Researcher: How does an antibody grip a surface where greasy methionines and an aromatic ring lie among polar side chains and exposed backbone? That is the problem posed by this Asn/Gln amidotransferase domain-containing protein from Sterolibacteriaceae.

Target sequence: MAYSIDSKVGELLDNAAPRAVIDNLMPELATNPQIGMARGMSLKMIAGFSGGKITKEMLAAVNDELQKL

Starting antibody Fv: VH: EVKLVESGEGLVKPGGSLKLSCAASGFISNSLALSWVRQTPEKRLDWVAYIFNLNNVLYYADTVKGRFTISRDNARNTLYLQMSSLKSEDTAMYYCTRIHLLKDGGYIDVWGTGTTVTVSS VL: DIVMTQSQKFMSTSVGDRVSVTCKASQNINNNLAWYQQKSGQSPKVVIYSASNRYSGVPDRFTGSGSGTDFTLTISNVQSEDLAEYFCHQSDPARFTFGGGTKLEIK

Structure prediction before any mutation:
């Protein structure tokens, strides 16, 4: 129960289990050249600023997998 | 220390156009979120637009959507606001701002000095 | 959109007093609230962020409190340089909204 879409994205990317979920369901997140500036934001907040590129359905799928960890 | 200085003030007629510029003393490419905020003559603060650099998202307040365009030029270290189809209610002091983003929110940590736009017949 | 309401547009106080400026959100915003001070002829500048955190350089007589929908900026031991208008601001992604402002007058 340590990870969710409310987790900081830096935490999700720095730990192997949640990183694998991100790489599977949001494969371009970790390779974005500006992700370092956003490490302190929650994934939910990044999605809110995404202009719909990160959909509610994508967030729900990620959250379901993160909560199984 | 980052400073933001706007320019492009003007008096225009309704339906006219104007382009505002915001020169920064620090690199704007290092800012995750930049915005324009305006202050009406009644002192109300209205958010106008922002740019989110992570995925190049541009957002606009409903009152300016379709008429205003926010953009940036990293080589010139400058943020822009292109305004068209101007209305009298667009009369305001326009501030260029930098948004500091937190886990679940943010705040404006740098405000520019402001530039005045007046729209009247 | 989330409406931010500052019910008092003007407040008058004296040097040394304690004054509280209130801000109400139309829905729960957790602690996603900032306070800005704007002195006459100047740009606004942040005083409080995340409801209760003082921005660097802000005197400790400025205190932010509240969460959810009801927020307060308290200025203790008011000084003449605190003459300003104070705005609250919520930071929901993509849709920032501001309170209408409270002008503090020092007598």
């Amino acid at each position: 129960m340590a990870y969710s879409i409310d987790s900081k994205v830096g935490e999700l990317l720095d730990n192997a289990a949640p990183r694998a979920v991100i790489d599977n369901l949001m494969p371009e997140l970790a390779t974005n050249p500006q992700i370092g500036m956003a490490r302190g934001m929650s994934l939910k907040m990044i999605a809110g600023f995404s202009g719909g590129k990160i959909t509610k359905e994508m967030l729900a799928a990620v959250n379901d997998e993160l909560q199984k960890l | 220390e980052v400073k933001l200085v706007e320019s492009g003030e003007g008096l225009v007629k309704p339906g006219g156009s104007l382009k505002l510029s915001c020169a920064a003393s620090g690199f704007i490419s290092n800012s995750l979120a930049l915005s324009w905020v305006r202050q009406t003559p009644e002192k109300r603060l209205d958010w106008v637009a922002y740019i989110f650099n992570l995925n190049n998202v541009l957002y606009y307040a409903d009152t300016v959507k379709g008429r205003f365009t926010i953009s940036r030029d990293n080589a010139r270290n400058t943020l822009y606001l292109q305004m068209s189809s101007l209305k009298s209610e667009d009369t305001a002091m326009y501030y260029c701002t930098r948004i500091h983003l937190l886990k679940d929110g943010g705040y404006i940590d740098v405000w520019g000095t402001g530039t005045t736009v007046t729209v009247s017949s | 959109d989330i409406v931010m309401t500052q019910s008092q547009k003007f407040m008058s106080t004296s040097v040394g007093d304690r004054v509280s400026v209130t801000c109400k959100a139309s829905q729960n915003i957790n602690n996603n609230l900032a306070w800005y001070q704007q002195k006459s002829g100047q740009s606004p500048k942040v005083v409080i962020y995340s409801a209760s955190n003082r921005y660097s350089g802000v005197p400790d007589r400025f205190t932010g409190s509240g969460s959810g929908t009801d927020f307060t900026l308290t200025i203790s031991n008011v000084q003449s340089e605190d003459l300003a208008e104070y705005f609250c601001h919520q930071s929901d992604p993509a849709r920032f909204t501001f309170g209408g402002g409270t002008k503090l007058e020092i007598k």

Modeller: All the structures and outcomes here are computed, and none is measured. HC and LC mark the antibody's heavy and light chains, numbered sequentially along each. Every step modifies the incumbent, the best design so far.

Researcher: Take HC S31I with HC L101F. HC S31 grazes target M37, while HC L101, in CDR-H3, rests on target M41, M45 and F49. Is the variant stronger or weaker than the start?

Modeller: Stronger, in the prediction, so it becomes the incumbent. Both positions keep their partners. A phenyl ring probably suits the sulfur-rich, aromatic patch better than leucine, though the replacements cannot be credited separately.

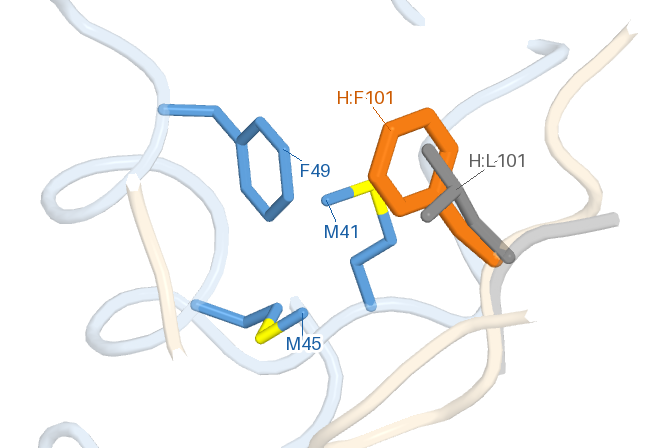
HC L101F beside target M41, M45 and F49, with the old side chain gray, the new one orange and target residues blue. The close-ups each come from a single predicted structure, whose polar contacts are dashed; the text counts only contacts that most of the models share.

Researcher: Next come HC F101T, on that same patch, and HC L102V, where leucine skims target G40, M41 and M45. Describe how this variant binds.

Modeller: It is predicted to bind far more weakly, and the incumbent stays. HC V102 remains peripheral, but HC T101 loses target M45. Threonine is likely too short and polar to cover the patch.

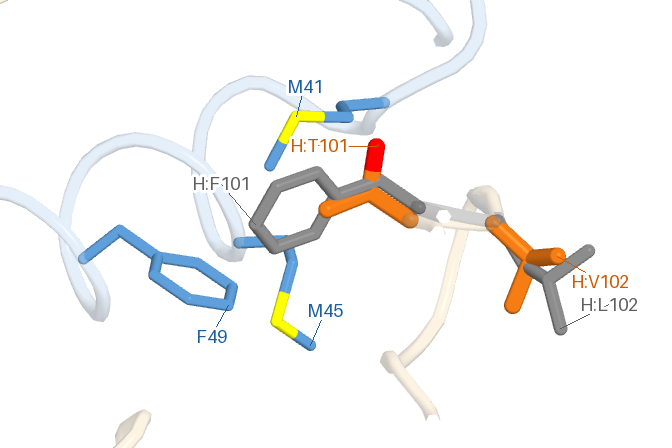
HC F101T and L102V with target M41, M45 and F49.

Researcher: In CDR-H2, HC N53 lies against target Q34, and HC N55 makes a backbone hydrogen bond to target K53. How do HC N53P and N55S change affinity?

Modeller: They probably lower it sharply, so neither is kept. No reliable bound arrangement emerges, leaving no contacts to interpret. Proline's rigid backbone may distort the loop, but that is conjecture.

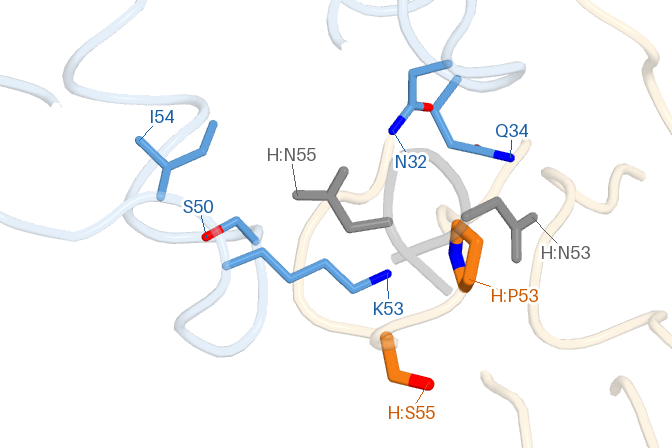
HC N53P and N55S with target N32, Q34, S50, K53 and I54.

Researcher: Now HC I31W and L102S. HC I31 brushes target M37, and HC L102 skirts target G40, M41 and M45. I claim this variant and the incumbent bind about equally. True or false?

Modeller: False; it is modelled to bind worse and is dropped. Tryptophan gains no real contact, and serine no longer reaches target M45. Such marginal contacts explain little.

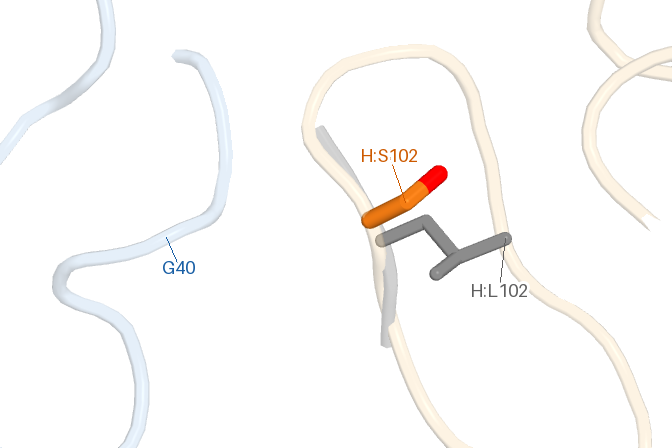
HC L102S near target G40.

Researcher: HC N55 has its backbone bond to target K53, and LC F96, in CDR-L3, sits against target F49. After HC N55F and LC F96W, does binding go down?

Modeller: No, predicted binding goes up, and both carry forward. HC F55 keeps the bond and nestles among target L29, I46, S50, K53 and I54. LC W96 stays on target F49, joined by HC W47. Covering nonpolar surface that asparagine leaves unused plausibly helps, though either replacement could contribute.

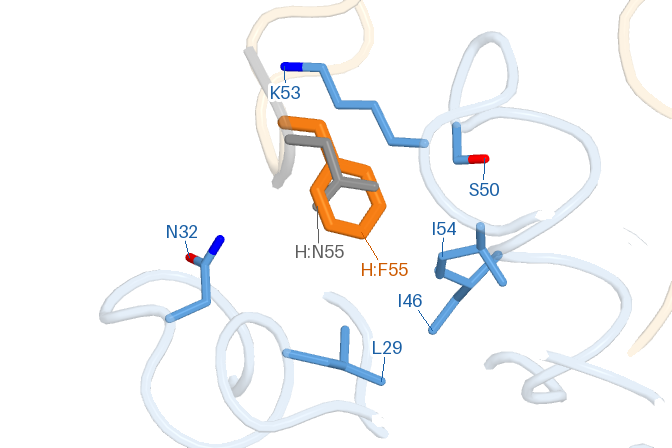
HC N55F among target L29, N32, I46, S50, K53 and I54.

Researcher: Consider HC F101V with LC P93L. The phenylalanine spans target M41, M45 and F49, and the proline meets target M45. Stronger or weaker?

Modeller: Much weaker, by prediction, so the incumbent holds. HC V101 retains only target M41, and LC L93 finds no lasting partner. Valine is nonpolar yet short, which suggests this patch needs reach as well as greasiness.

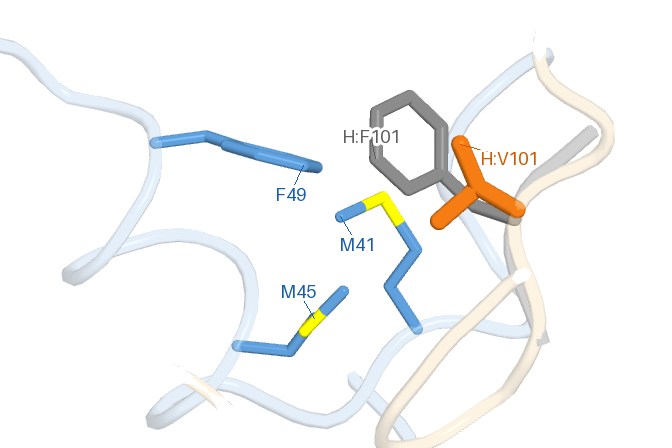
HC F101V with target M41, M45 and F49.

Researcher: HC K103 hydrogen-bonds to the backbone of target D6, lies along target K8 and S42, and pairs backbones with the latter. HC D104 also bonds to target S42. How does the variant with HC K103S and D104S bind?

Modeller: More weakly than the incumbent, the model predicts, and it is set aside. HC S103 pairs backbones with target G40 and S42, but the bond to target D6 disappears, as does position 104's bond to target S42. The serines seem too short to maintain those links.

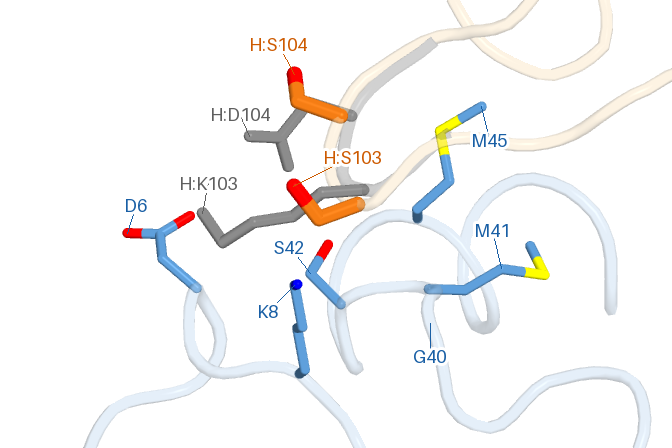
HC K103S and D104S with target D6, K8, G40, S42 and M45.

Researcher: HC F52 leans on target M41 and F49. HC L54 contacts target N32, Q34, I35 and I46, with a backbone bond to the asparagine. What do HC F52Y and L54V do to affinity?

Modeller: They probably lower it, and are not retained. Tyrosine keeps both partners, whereas valine holds only target Q34. Lost reach toward the target's isoleucines is the likelier cause, although the added hydroxyl could also cost something.

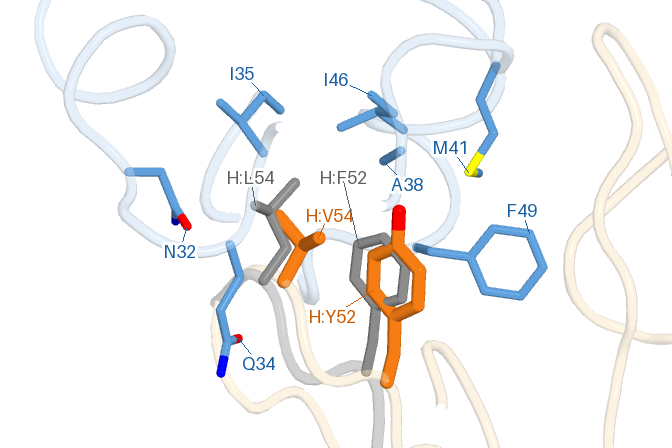
HC F52Y and L54V with target N32, Q34, I35, M41, I46 and F49.

Researcher: Take HC I31L, at the fringe by target M37, and HC F52L, replacing the ring on target M41 and F49. Is it true that binding stays about equal?

Modeller: False; computed binding is far worse, so nothing carries over. HC L31 is still marginal, and HC L52 loses target M41. A new bond from HC N53 to target Q34 does not compensate. A ring may be needed to bridge the methionine and phenylalanine.

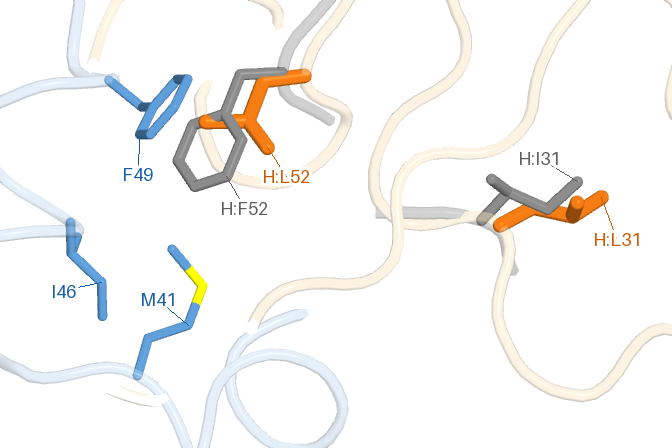
HC F52L and I31L with target M41, I46 and F49.

Researcher: HC S29, in CDR-H1, makes a backbone bond to target Q34, and HC V57 covers target S50 and G51. Does binding fall with HC S29Y and V57I?

Modeller: Yes, it is expected to fall, leaving the incumbent in place. HC I57 adds target K53, but HC Y29 loses the bond and merely grazes target Q34 and M37. HC W47 also leaves target F49. The extra bulk may shift the fit.

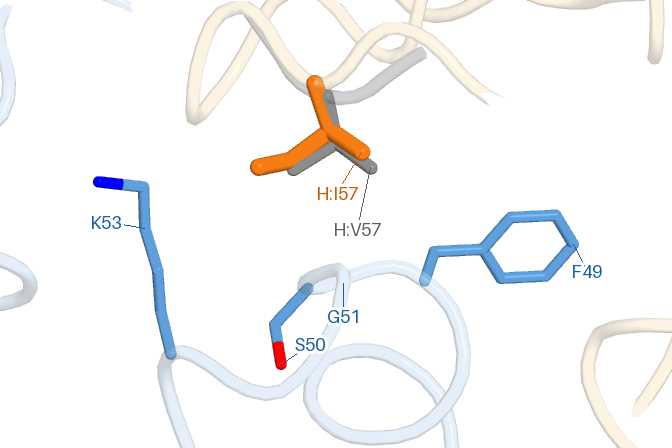
HC V57I with target F49, S50, G51 and K53.

Researcher: Next are HC L32P and D104W. The leucine sits on target M37 and A38, and the aspartate bonds to target S42. Is this stronger or weaker?

Modeller: Weaker in the model, and it is discarded. HC P32 loses target A38. HC W104 spreads over target D6, S42 and K44 but gives up the hydrogen bond. A large ring on polar residues is probably a poor exchange, and proline may also strain its loop.

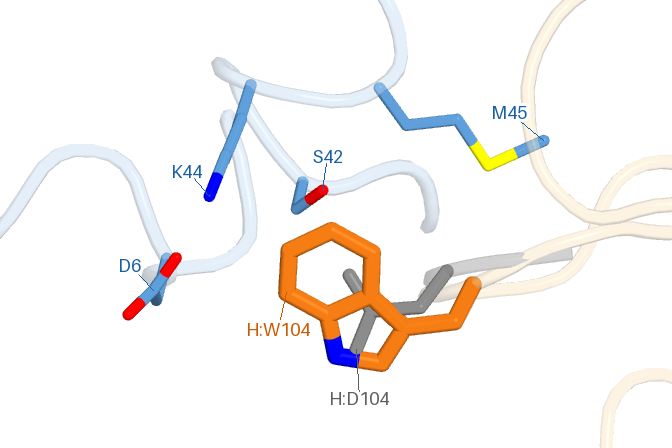
HC D104W with target D6, S42, K44 and M45.

Researcher: HC F55 lies among target L29, I46, S50, K53 and I54, while HC G106 just reaches target M45. Describe binding after HC F55M and G106A.

Modeller: It is predicted to be tighter, making this the incumbent. HC M55 keeps only target K53, including the backbone bond, and I54. HC A106 brushes target M45 and F49. Elsewhere, HC L54 reaches target L29 but loses its bond to target N32, and HC Y50 bonds to the backbone of target F49. Flexible methionine may let the loop settle, or alanine may steady CDR-H3; the contacts do not decide it.

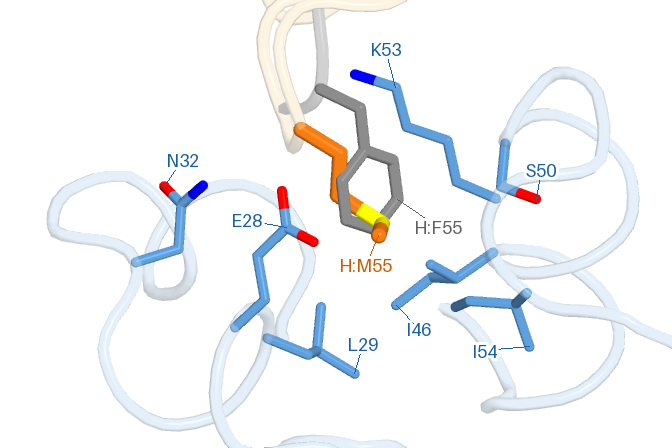
HC F55M with target L29, N32, I46, S50, K53 and I54.

Researcher: HC Y50 both presses on target F49 and bonds to its backbone, and HC F101 now contacts target M41 and F49. How do HC Y50F and F101W affect affinity?

Modeller: They probably reduce it, so both are left behind. HC F50 keeps the packing but lacks the bonding hydroxyl. HC W101 adds target M45, and HC Y59 gains bonds to the target backbone. The missing hydroxyl or an oversized ring may outweigh those gains.

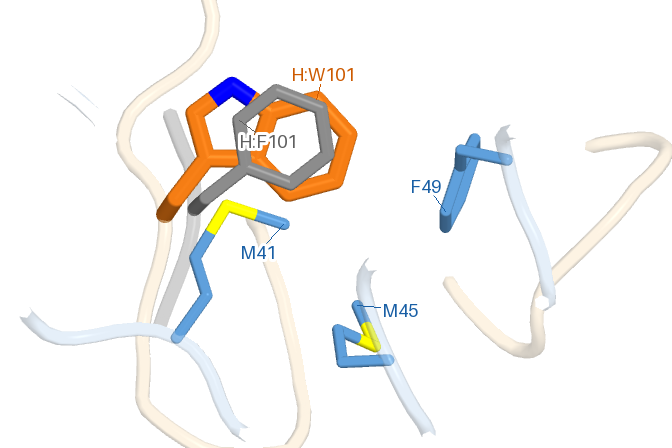
HC F101W with target M41, M45 and F49.

Researcher: Take HC L32F with F101V, replacing the leucine on target M37 and A38 and the ring on target M41 and F49. About equal binding: true or false?

Modeller: False; predicted binding is much worse, and the incumbent stands. The model finds no trustworthy placement for the antibody. Valine's short reach is again a suspect, though phenylalanine could also crowd position 32.

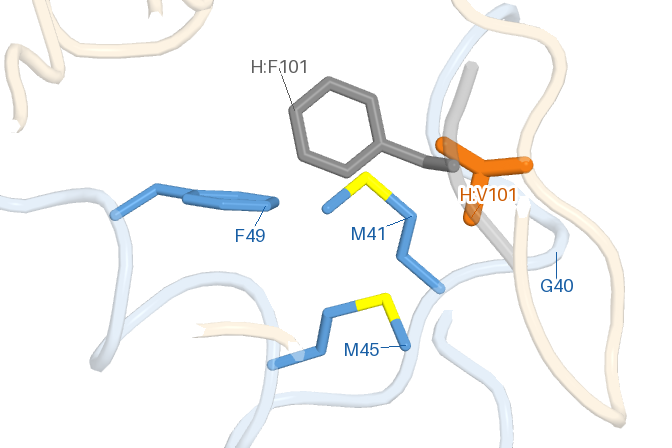
HC F101V with target G40, M41, M45 and F49.

Researcher: HC N53 now only skims target Q34, and LC W96 rests on target F49. With HC N53G and LC W96F, does binding drop?

Modeller: No, it stays about level in the prediction, and the incumbent is unchanged. HC G53 makes a backbone bond to target N32, and LC F96 still meets target F49. Either ring seems adequate there, unless the replacements offset each other.

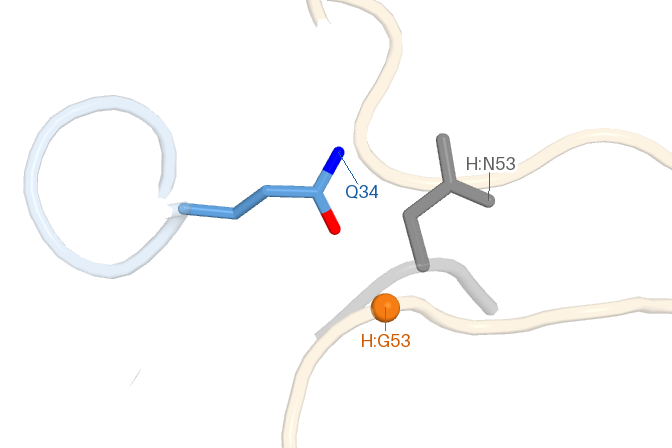
HC N53G near target Q34.

Researcher: HC K103 lies on target K8 and bonds to target D6 and S42, while HC G105 grazes target M45. Do HC K103Q and G105L make it stronger or weaker?

Modeller: Weaker, as modelled, so they are not adopted. Glutamine preserves those bonds and adds one to target G40, and leucine remains marginal. The contacts hardly explain the loss. Lysine's charge near target D6, or glycine's backbone freedom, may matter.

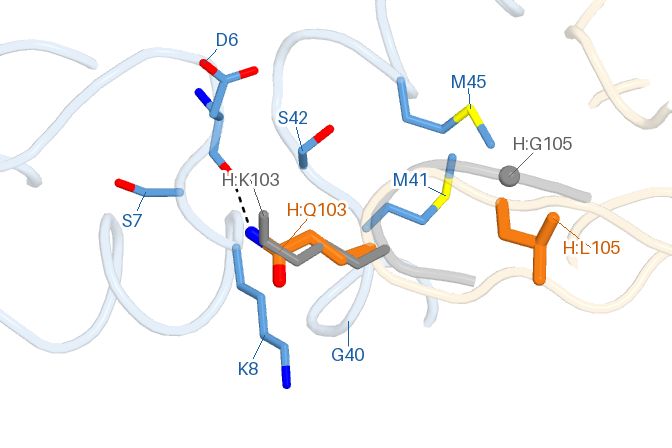
HC K103Q and G105L with target D6, K8, G40, S42 and M45.

Researcher: Which design is best overall?

Modeller: The one carrying HC S31I, N55M, L101F and G106A with LC F96W. It has a confidently modelled interface and is predicted to bind far better than the start.

Final sequence: VH: EVKLVESGEGLVKPGGSLKLSCAASGFISNILALSWVRQTPEKRLDWVAYIFNLMNVLYYADTVKGRFTISRDNARNTLYLQMSSLKSEDTAMYYCTRIHFLKDGAYIDVWGTGTTVTVSS VL: DIVMTQSQKFMSTSVGDRVSVTCKASQNINNNLAWYQQKSGQSPKVVIYSASNRYSGVPDRFTGSGSGTDFTLTISNVQSEDLAEYFCHQSDPARWTFGGGTKLEIK

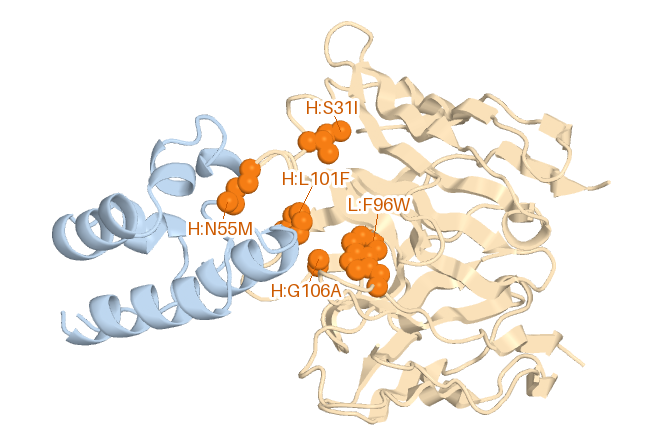
The final complex, with the target pale blue, the binder pale orange and side chains that differ from the start as orange spheres.

Researcher: What does this target want from a binder?

Modeller: The predictions favor an aromatic cluster around target M41 and F49. Phenylalanines at HC 52 and 101 contact both, while HC Y50, LC P93 and either ring at LC 96 flank target F49, the tyrosine also bonding to its backbone. Nearby, they favor leucine at HC 32 for target M37 and A38, leucine at HC 54 for target L29, I35 and I46, and a sizeable nonpolar residue at HC 55, with methionine in the best design. At the polar edge, they favor HC K103 and D104 bonding to target S42, even though the aspartate sits near the like charge of target D6.

Because the replacements come in pairs, individual effects remain inferences. Still, the predictions argue against short side chains at HC 54 and 101, losing the ring at HC 52, proline at HC 32 or 53, and bulky rings on the rim at HC 29, 31 or 104.